Q: The target is a DUF721 domain-containing protein from Comamonadaceae.

Target sequence: MEAPYLAHFAERIGISNSLRIAIDDVLPIGIRAYVKAGPWDEGNWCLLAENNSVAAKLRQLQPTLEAHLRTKGWDIKSTRIKVVKTDNA

Starting minibinder: NKKKKIIKAFIKVIDKFFKELSKTKSPKEVLDLVIYLNNEMVEIGLGEEAREFLKEAEKAKKRAQKNDEDDIEAFIFSIEYAALTILEKFQ

This is the structural model for those sequences.
Amino acid sequence: MEAPYLAHFAERIGISNSLRIAIDDVLPIGIRAYVKAGPWDEGNWCLLAENNSVAAKLRQLQPTLEAHLRTKGWDIKSTRIKVVKTDNA
Amino acid sequence: NKKKKIIKAFIKVIDKFFKELSKTKSPKEVLDLVIYLNNEMVEIGLGEEAREFLKEAEKAKKRAQKNDEDDIEAFIFSIEYAALTILEKFQ
């Protein structure tokens, strides 16, 4: 493969973007703008929350998000939530 | 054609950039690689694209600096995301 690292990363980010789109209708509308796609690695997906309140809500939703994704045919082993605060804190 | 040659060069440079990022364990090393990619993009004629990349990289840097628990994984992901986006828009 001529660009193996580019190909690997492009696949990972493409999957992460697809997953973020797939969960949009399960996320409460008030937090959707504060949830971003994060790293994907071999069935383990990271969701980025822009503050602690959104992260707490995402943690409550994790079983539902994972079940939803599996129902749509995604091979999800786990999800994890990381807080990445914006300039607004 | 000329654009096809530039795209080929860009793919090679960005692949090496991702390779070196995969080895990186500190924000300082990530920032050095951002500068490296910018310089390479300018060398092959992608000055405007390099400026756009640096703009996105600066946003990621500011976000990383405001987090109490340094999460280099999210920082690196943001940088990789920015670089890929620039390549896709150029093609």

A: Every structure and outcome here reflects a computed prediction of the interface, not a laboratory measurement.

Q: How does the first trial fare, with aspartate 15 to glutamine and phenylalanine 18 to leucine in the binder's first helix?

A: It ranks far worse than the start, with no reliable pose. Asp15 originally hydrogen-bonds to the backbone of target Tyr5 and Leu6, while Phe18 lies against those residues and Phe9. Glutamine removes the charge and leucine the ring, and either loss could matter.

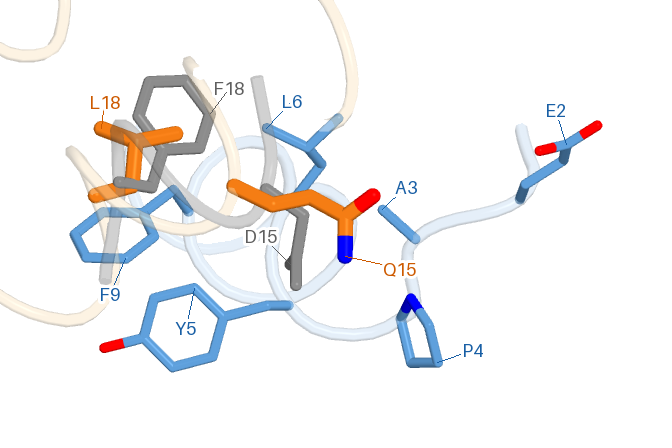
Aspartate 15 to glutamine and phenylalanine 18 to leucine near target Tyr5, Leu6 and Phe9, with old side chains gray, new ones orange and target residues blue. Throughout, dashed lines are the polar contacts of just the one model drawn; the text follows the consensus of the predictions, so the two can differ.

Q: What about aspartate 15 to tryptophan, with aspartate 71 to glutamate in a binder loop?

A: The modelled interaction gets much weaker, and the binder's placement becomes uncertain. Tryptophan cannot accept the backbone hydrogen bonds as Asp15 does. Glutamate keeps the charge that pairs Asp71 with target Lys82, though its extra length may alter that salt bridge.

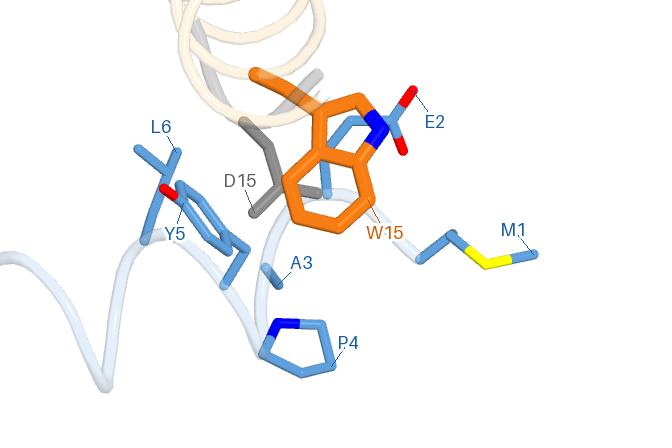
Aspartate 15 to tryptophan near target Ala3, Tyr5 and Leu6.

Q: And lysine 19 to leucine in the first helix, with leucine 84 to isoleucine in the fourth?

A: This ranks lower than the start. Position 19 still touches target Tyr5, and position 84 still meets target Ala10 and Ile13, so the contacts do not explain the drop.

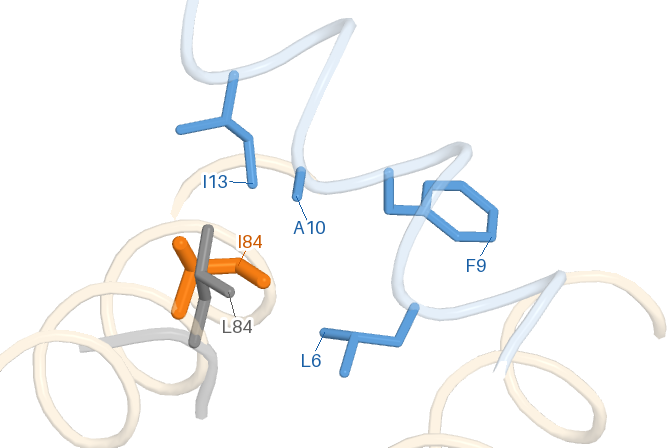
Leucine 84 to isoleucine near target Ala10 and Ile13.

Q: What comes of serine 22 to alanine, phenylalanine 77 to leucine and leucine 87 to glutamate?

A: They come out far behind in the prediction, without a dependable pose. Ser22 only grazes target Tyr5, but Phe77 covers target Ile13, Ala37, Gly38 and Pro39, and Leu87 rests on target Leu6. Shrinking one hydrophobic side chain and charging another plausibly spoils the packing.

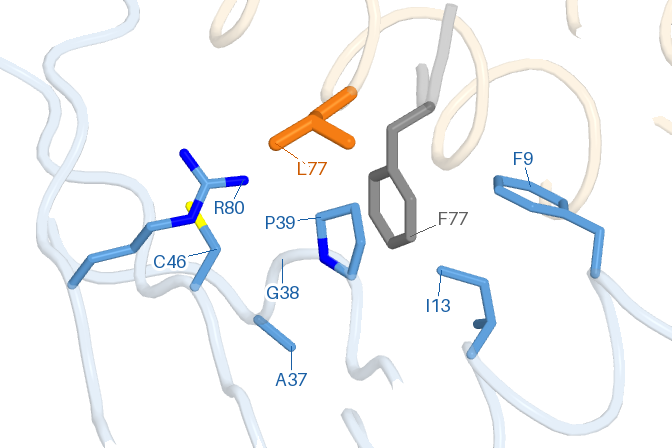
Phenylalanine 77 to leucine near target Ile13, Ala37, Gly38 and Pro39.

Q: How about lysine 19 to isoleucine and glutamate 80 to leucine?

A: The design ranks much lower, and no clear pose emerges. Lys19 and Glu80 lie against target Tyr5 and Phe9, respectively. Hydrophobic replacements might seem suited to those rings, but their branched shapes may fit poorly.

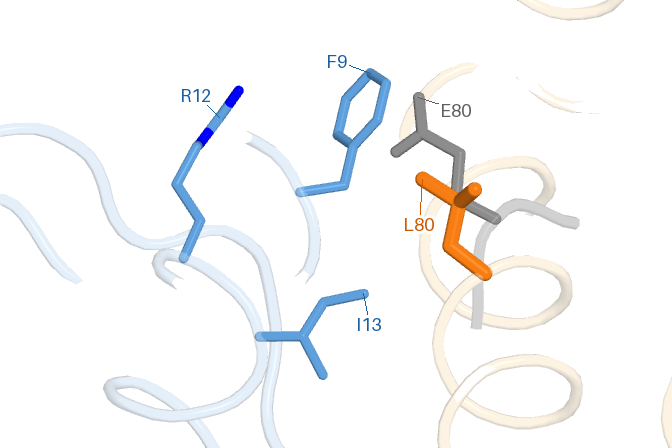
Glutamate 80 to leucine near target Phe9, Arg12 and Ile13.

Q: What happens with phenylalanine 18 to tyrosine, glutamate 73 to leucine and phenylalanine 77 to leucine?

A: The modelled interaction weakens sharply, leaving the pose unresolved. Leucine cannot form the salt bridges Glu73 makes with target Arg80 and Lys82. Position 77 also loses its ring, and position 18 brings a hydroxyl to a largely hydrophobic patch, so the cause is ambiguous.

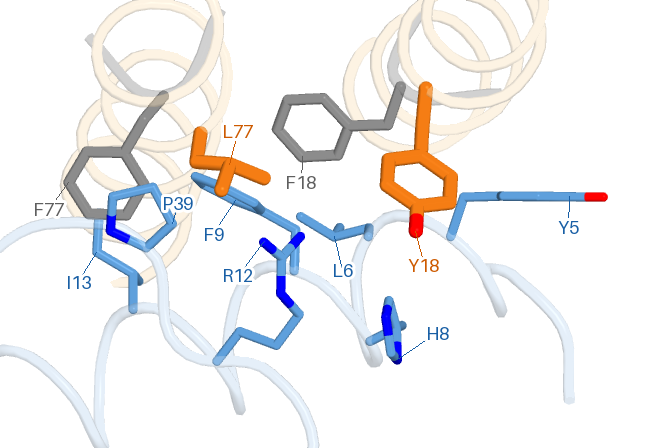
Phenylalanine 77 to leucine and phenylalanine 18 to tyrosine, laid onto the earlier design's pose, near target Tyr5, Leu6, Phe9, Ile13 and Pro39.

Q: And aspartate 71 to tyrosine, glutamate 73 to glutamine and phenylalanine 77 to tyrosine?

A: These rank far worse, with no trustworthy placement. Both acids facing target Arg80 and Lys82 become neutral, which probably costs electrostatic attraction. The effect of the added hydroxyl at 77 cannot be separated from that.

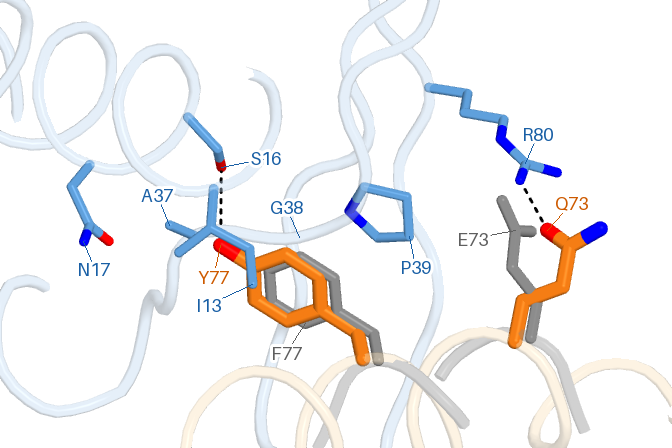
Phenylalanine 77 to tyrosine and glutamate 73 to glutamine near target Ile13, Pro39 and Arg80.

Q: What do aspartate 15 to glutamate and aspartate 71 to leucine do?

A: They fall far behind in the prediction, which settles on no firm pose. Leucine gives up the charge that pairs with target Lys82. Glutamate stays acidic, but may be too long to meet the backbone of target Tyr5 and Leu6 as Asp15 does.

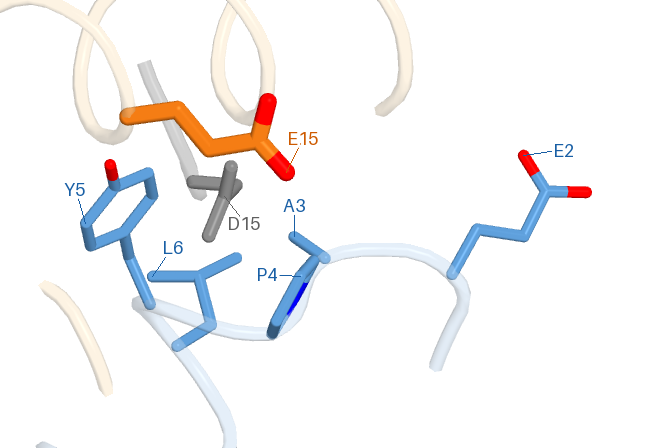
Aspartate 15 to glutamate near target Ala3, Tyr5 and Leu6.

Q: How does the binder take asparagine 67 to leucine, in a loop, with phenylalanine 77 to valine?

A: It ranks much lower and cannot be placed with confidence. Asn67 has no consistent target contact to lose, whereas valine is probably too small to span target Ile13 and Pro39 as Phe77 does.

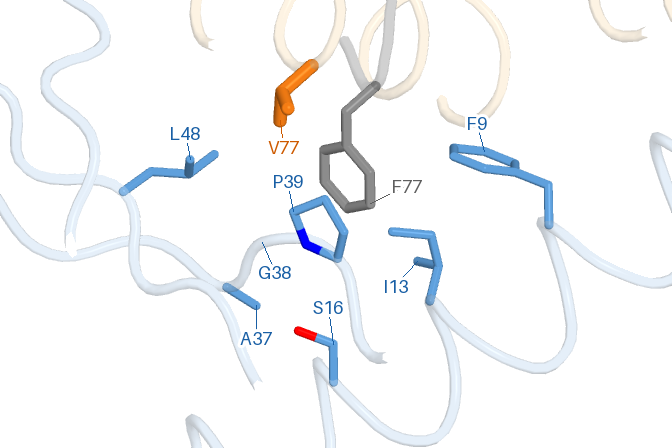
Phenylalanine 77 to valine near target Ile13, Gly38 and Pro39.

Q: Suppose asparagine 67 to leucine comes with phenylalanine 77 to glutamine instead?

A: Again the modelled interaction is far weaker than the start's, and the pose is uncertain. A flexible, polar side chain seems a poor substitute for a flat ring over target Gly38 and Pro39, although the shared loop substitution could contribute in both trials.

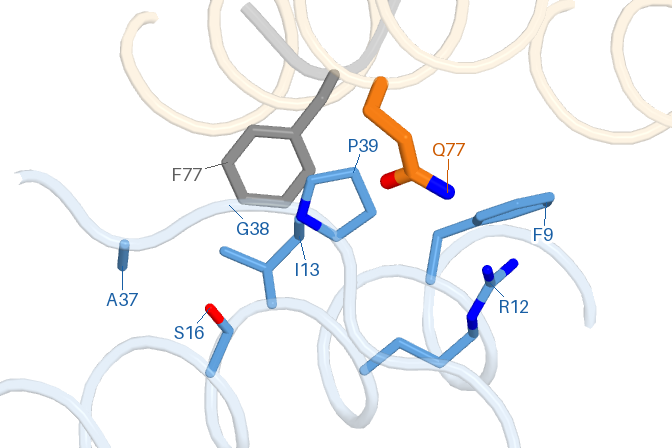
Phenylalanine 77 to glutamine near target Ile13, Gly38 and Pro39.

Q: What about arginine 63 to alanine, in the third helix, with phenylalanine 77 to tryptophan?

A: This ranks far better and becomes the running best. Trp77 keeps target Ile13, Gly38 and Pro39, reaches Arg12 and Ser16 as well, and hydrogen-bonds to the backbone of target Ala37. Its broader ring and NH donor plausibly explain the gain. Ala63 touches target Val84 just as Arg63 did, but its share is not isolated.

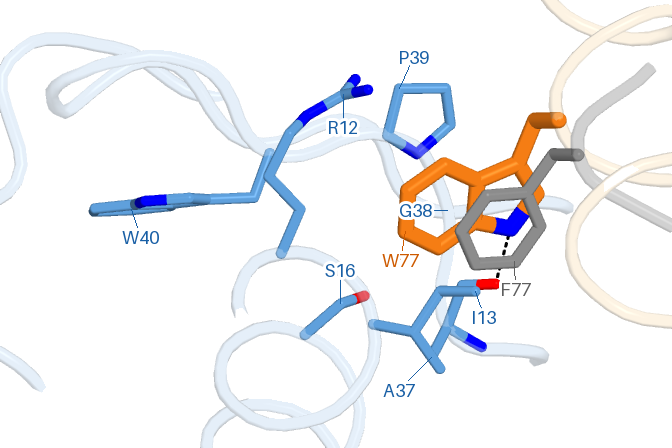
Phenylalanine 77 to tryptophan near target Arg12, Ile13, Ser16, Ala37, Gly38 and Pro39.

Q: On that design, what follows from isoleucine 14 to alanine and aspartate 15 to isoleucine?

A: The result ranks far below the running best. Position 14 loses its light touch on target Leu6, and Ile15 meets target Glu2 without making the backbone hydrogen bonds. Binder Ile11 and Phe18 lose target Leu6 and Tyr5, respectively. New contacts, from binder Trp77 to target Ala37 and binder Glu80 to target Arg12, evidently do not compensate.

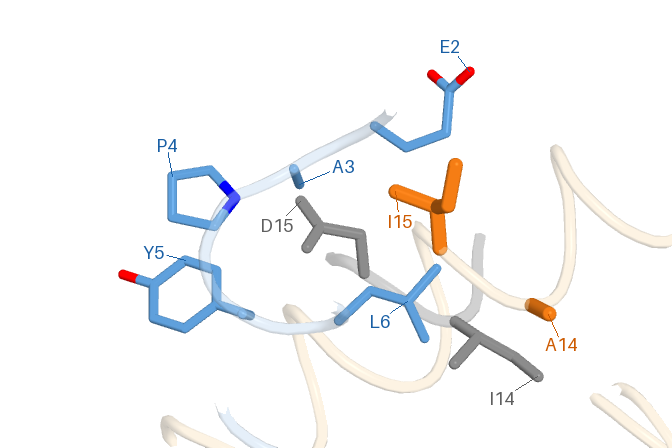
Aspartate 15 to isoleucine and isoleucine 14 to alanine near target Glu2, Tyr5 and Leu6.

Q: And aspartate 15 to leucine with leucine 87 to tryptophan?

A: The modelled interaction gets much weaker. Leu15 touches target Ala3 and Leu6 but cannot hydrogen-bond, suggesting that packing alone does not replace aspartate. Trp87 stays on target Leu6, while binder Ile11 loses it. The salt bridge from binder Glu80 to target Arg12 appears here too.

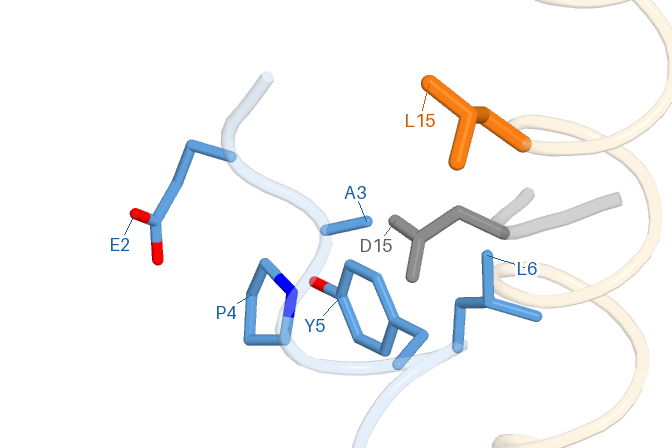
Aspartate 15 to leucine near target Ala3 and Leu6.

Q: How do glutamate 69 to methionine, glutamate 80 to phenylalanine and leucine 87 to phenylalanine fare?

A: They come out far behind in the prediction, with no convincing pose. Glu69 sits in a loop without a lasting target contact. The new rings may crowd target Phe9 and Leu6, where Glu80 and Leu87 rest in the running best.

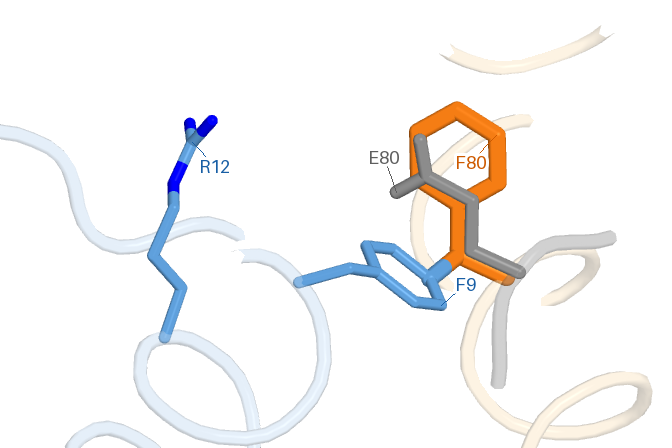
Glutamate 80 to phenylalanine near target Phe9 and Arg12.

Q: What of glutamate 69 to arginine and leucine 87 to isoleucine?

A: That pair ranks far lower, for reasons the contacts leave unclear. Ile87 still meets target Leu6, position 69 still has no regular partner, and binder Asp70 gains a contact with target Lys82. The charge reversal might reduce attraction to that basic region.

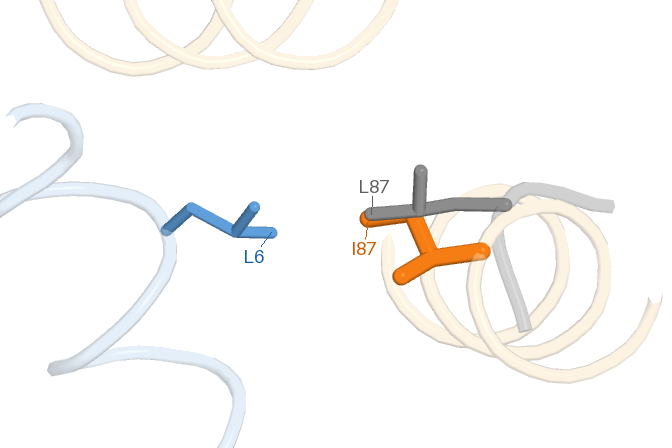
Leucine 87 to isoleucine beside target Leu6.

Q: What happens with alanine 74 to valine and tyrosine 81 to valine, both in the fourth helix?

A: The design ranks better and takes over as the running best. Ala74 only brushes target Lys82 and Val84, whereas Val74 rests against Lys82. Val81 keeps target Ile13 and adds Phe9, giving up tyrosine's packing and hydrogen bond with target Asn17. Binder Ile11 loses target Leu6, binder Leu84 loses target Ile13, and Trp77 loses its backbone hydrogen bond. A snugger fit of the valines may outweigh these losses.

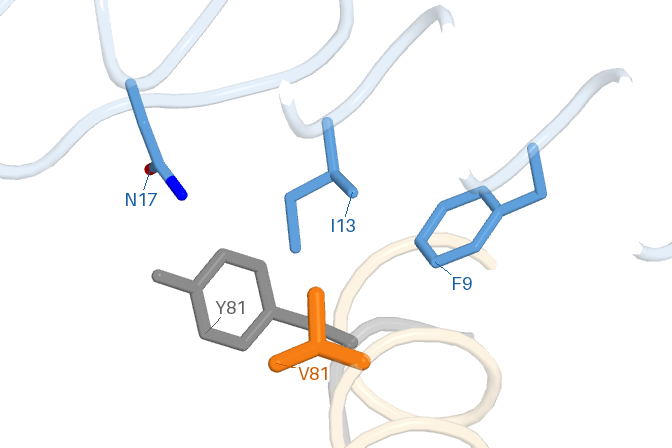
Tyrosine 81 to valine near target Phe9, Ile13 and Asn17.

Q: And adding lysine 19 to glutamate, serine 22 to alanine and glutamate 80 to alanine?

A: The modelled interaction gets stronger, and these substitutions carry forward. Glu19 stays on target Tyr5, Ala22 meets target Phe9 where serine skimmed Tyr5, and Ala80 keeps Phe9. Small side chains may let that ring nestle in, though no substitution is tested alone. Binder Asn67, Leu84 and Leu87 pick up target Val84, Ile13 and Leu6, respectively. Binder Trp77 and Val81 lose Phe9, and Val74 loses target Lys82.

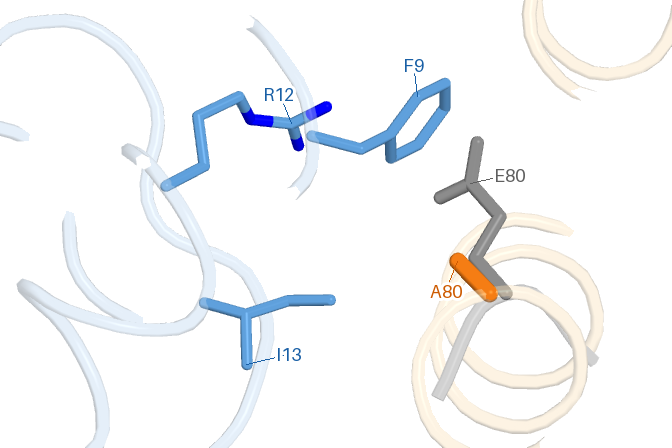
Glutamate 80 to alanine near target Phe9, Arg12 and Ile13.

Q: Which design is best overall?

A: This last one, which ranks far better than the start and has a confidently predicted interface. It carries Glu19, Ala22, Ala63, Val74, Trp77, Ala80 and Val81.

Final sequence: NKKKKIIKAFIKVIDKFFEELAKTKSPKEVLDLVIYLNNEMVEIGLGEEAREFLKEAEKAKKAAQKNDEDDIEVFIWSIAVAALTILEKFQ

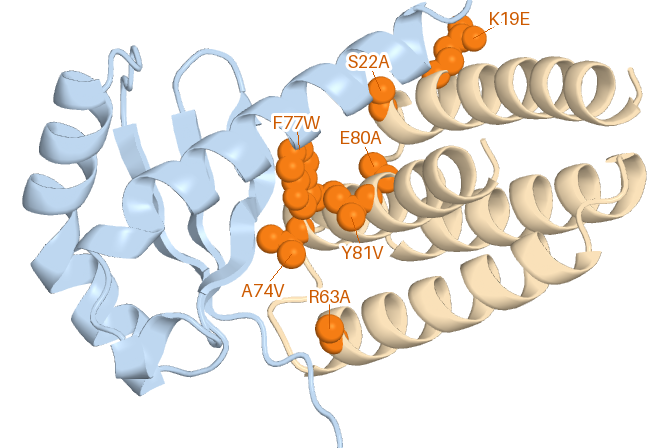
The final complex, with the target pale blue, the binder pale orange and side chains that differ from the start as orange spheres.

Q: What does this target want from a binder?

A: The predictions favor a broad aromatic ring at binder position 77, with tryptophan covering target Arg12, Ile13, Ser16, Gly38 and Pro39. They also favor Asp15, whose short acidic side chain seems suited to capping the start of the target helix at Tyr5 and Leu6, and the acids Asp71 and Glu73 facing target Arg80 and Lys82.

Around these, the preferred design has close hydrophobic packing. Binder Ile14, Phe18 and Leu87 meet target Leu6, while binder Phe18, Ala22 and Ala80 surround target Phe9. Binder Val81 and Leu84 cover target Ile13, and binder Val74 reaches target Leu48.

The predictions disfavor designs that replace Asp15 or Leu87, neutralize the acids at 71 and 73, shrink the ring at 77 or put a bulky hydrophobic side chain at 80. Because every trial combines substitutions, each of these preferences remains an inference.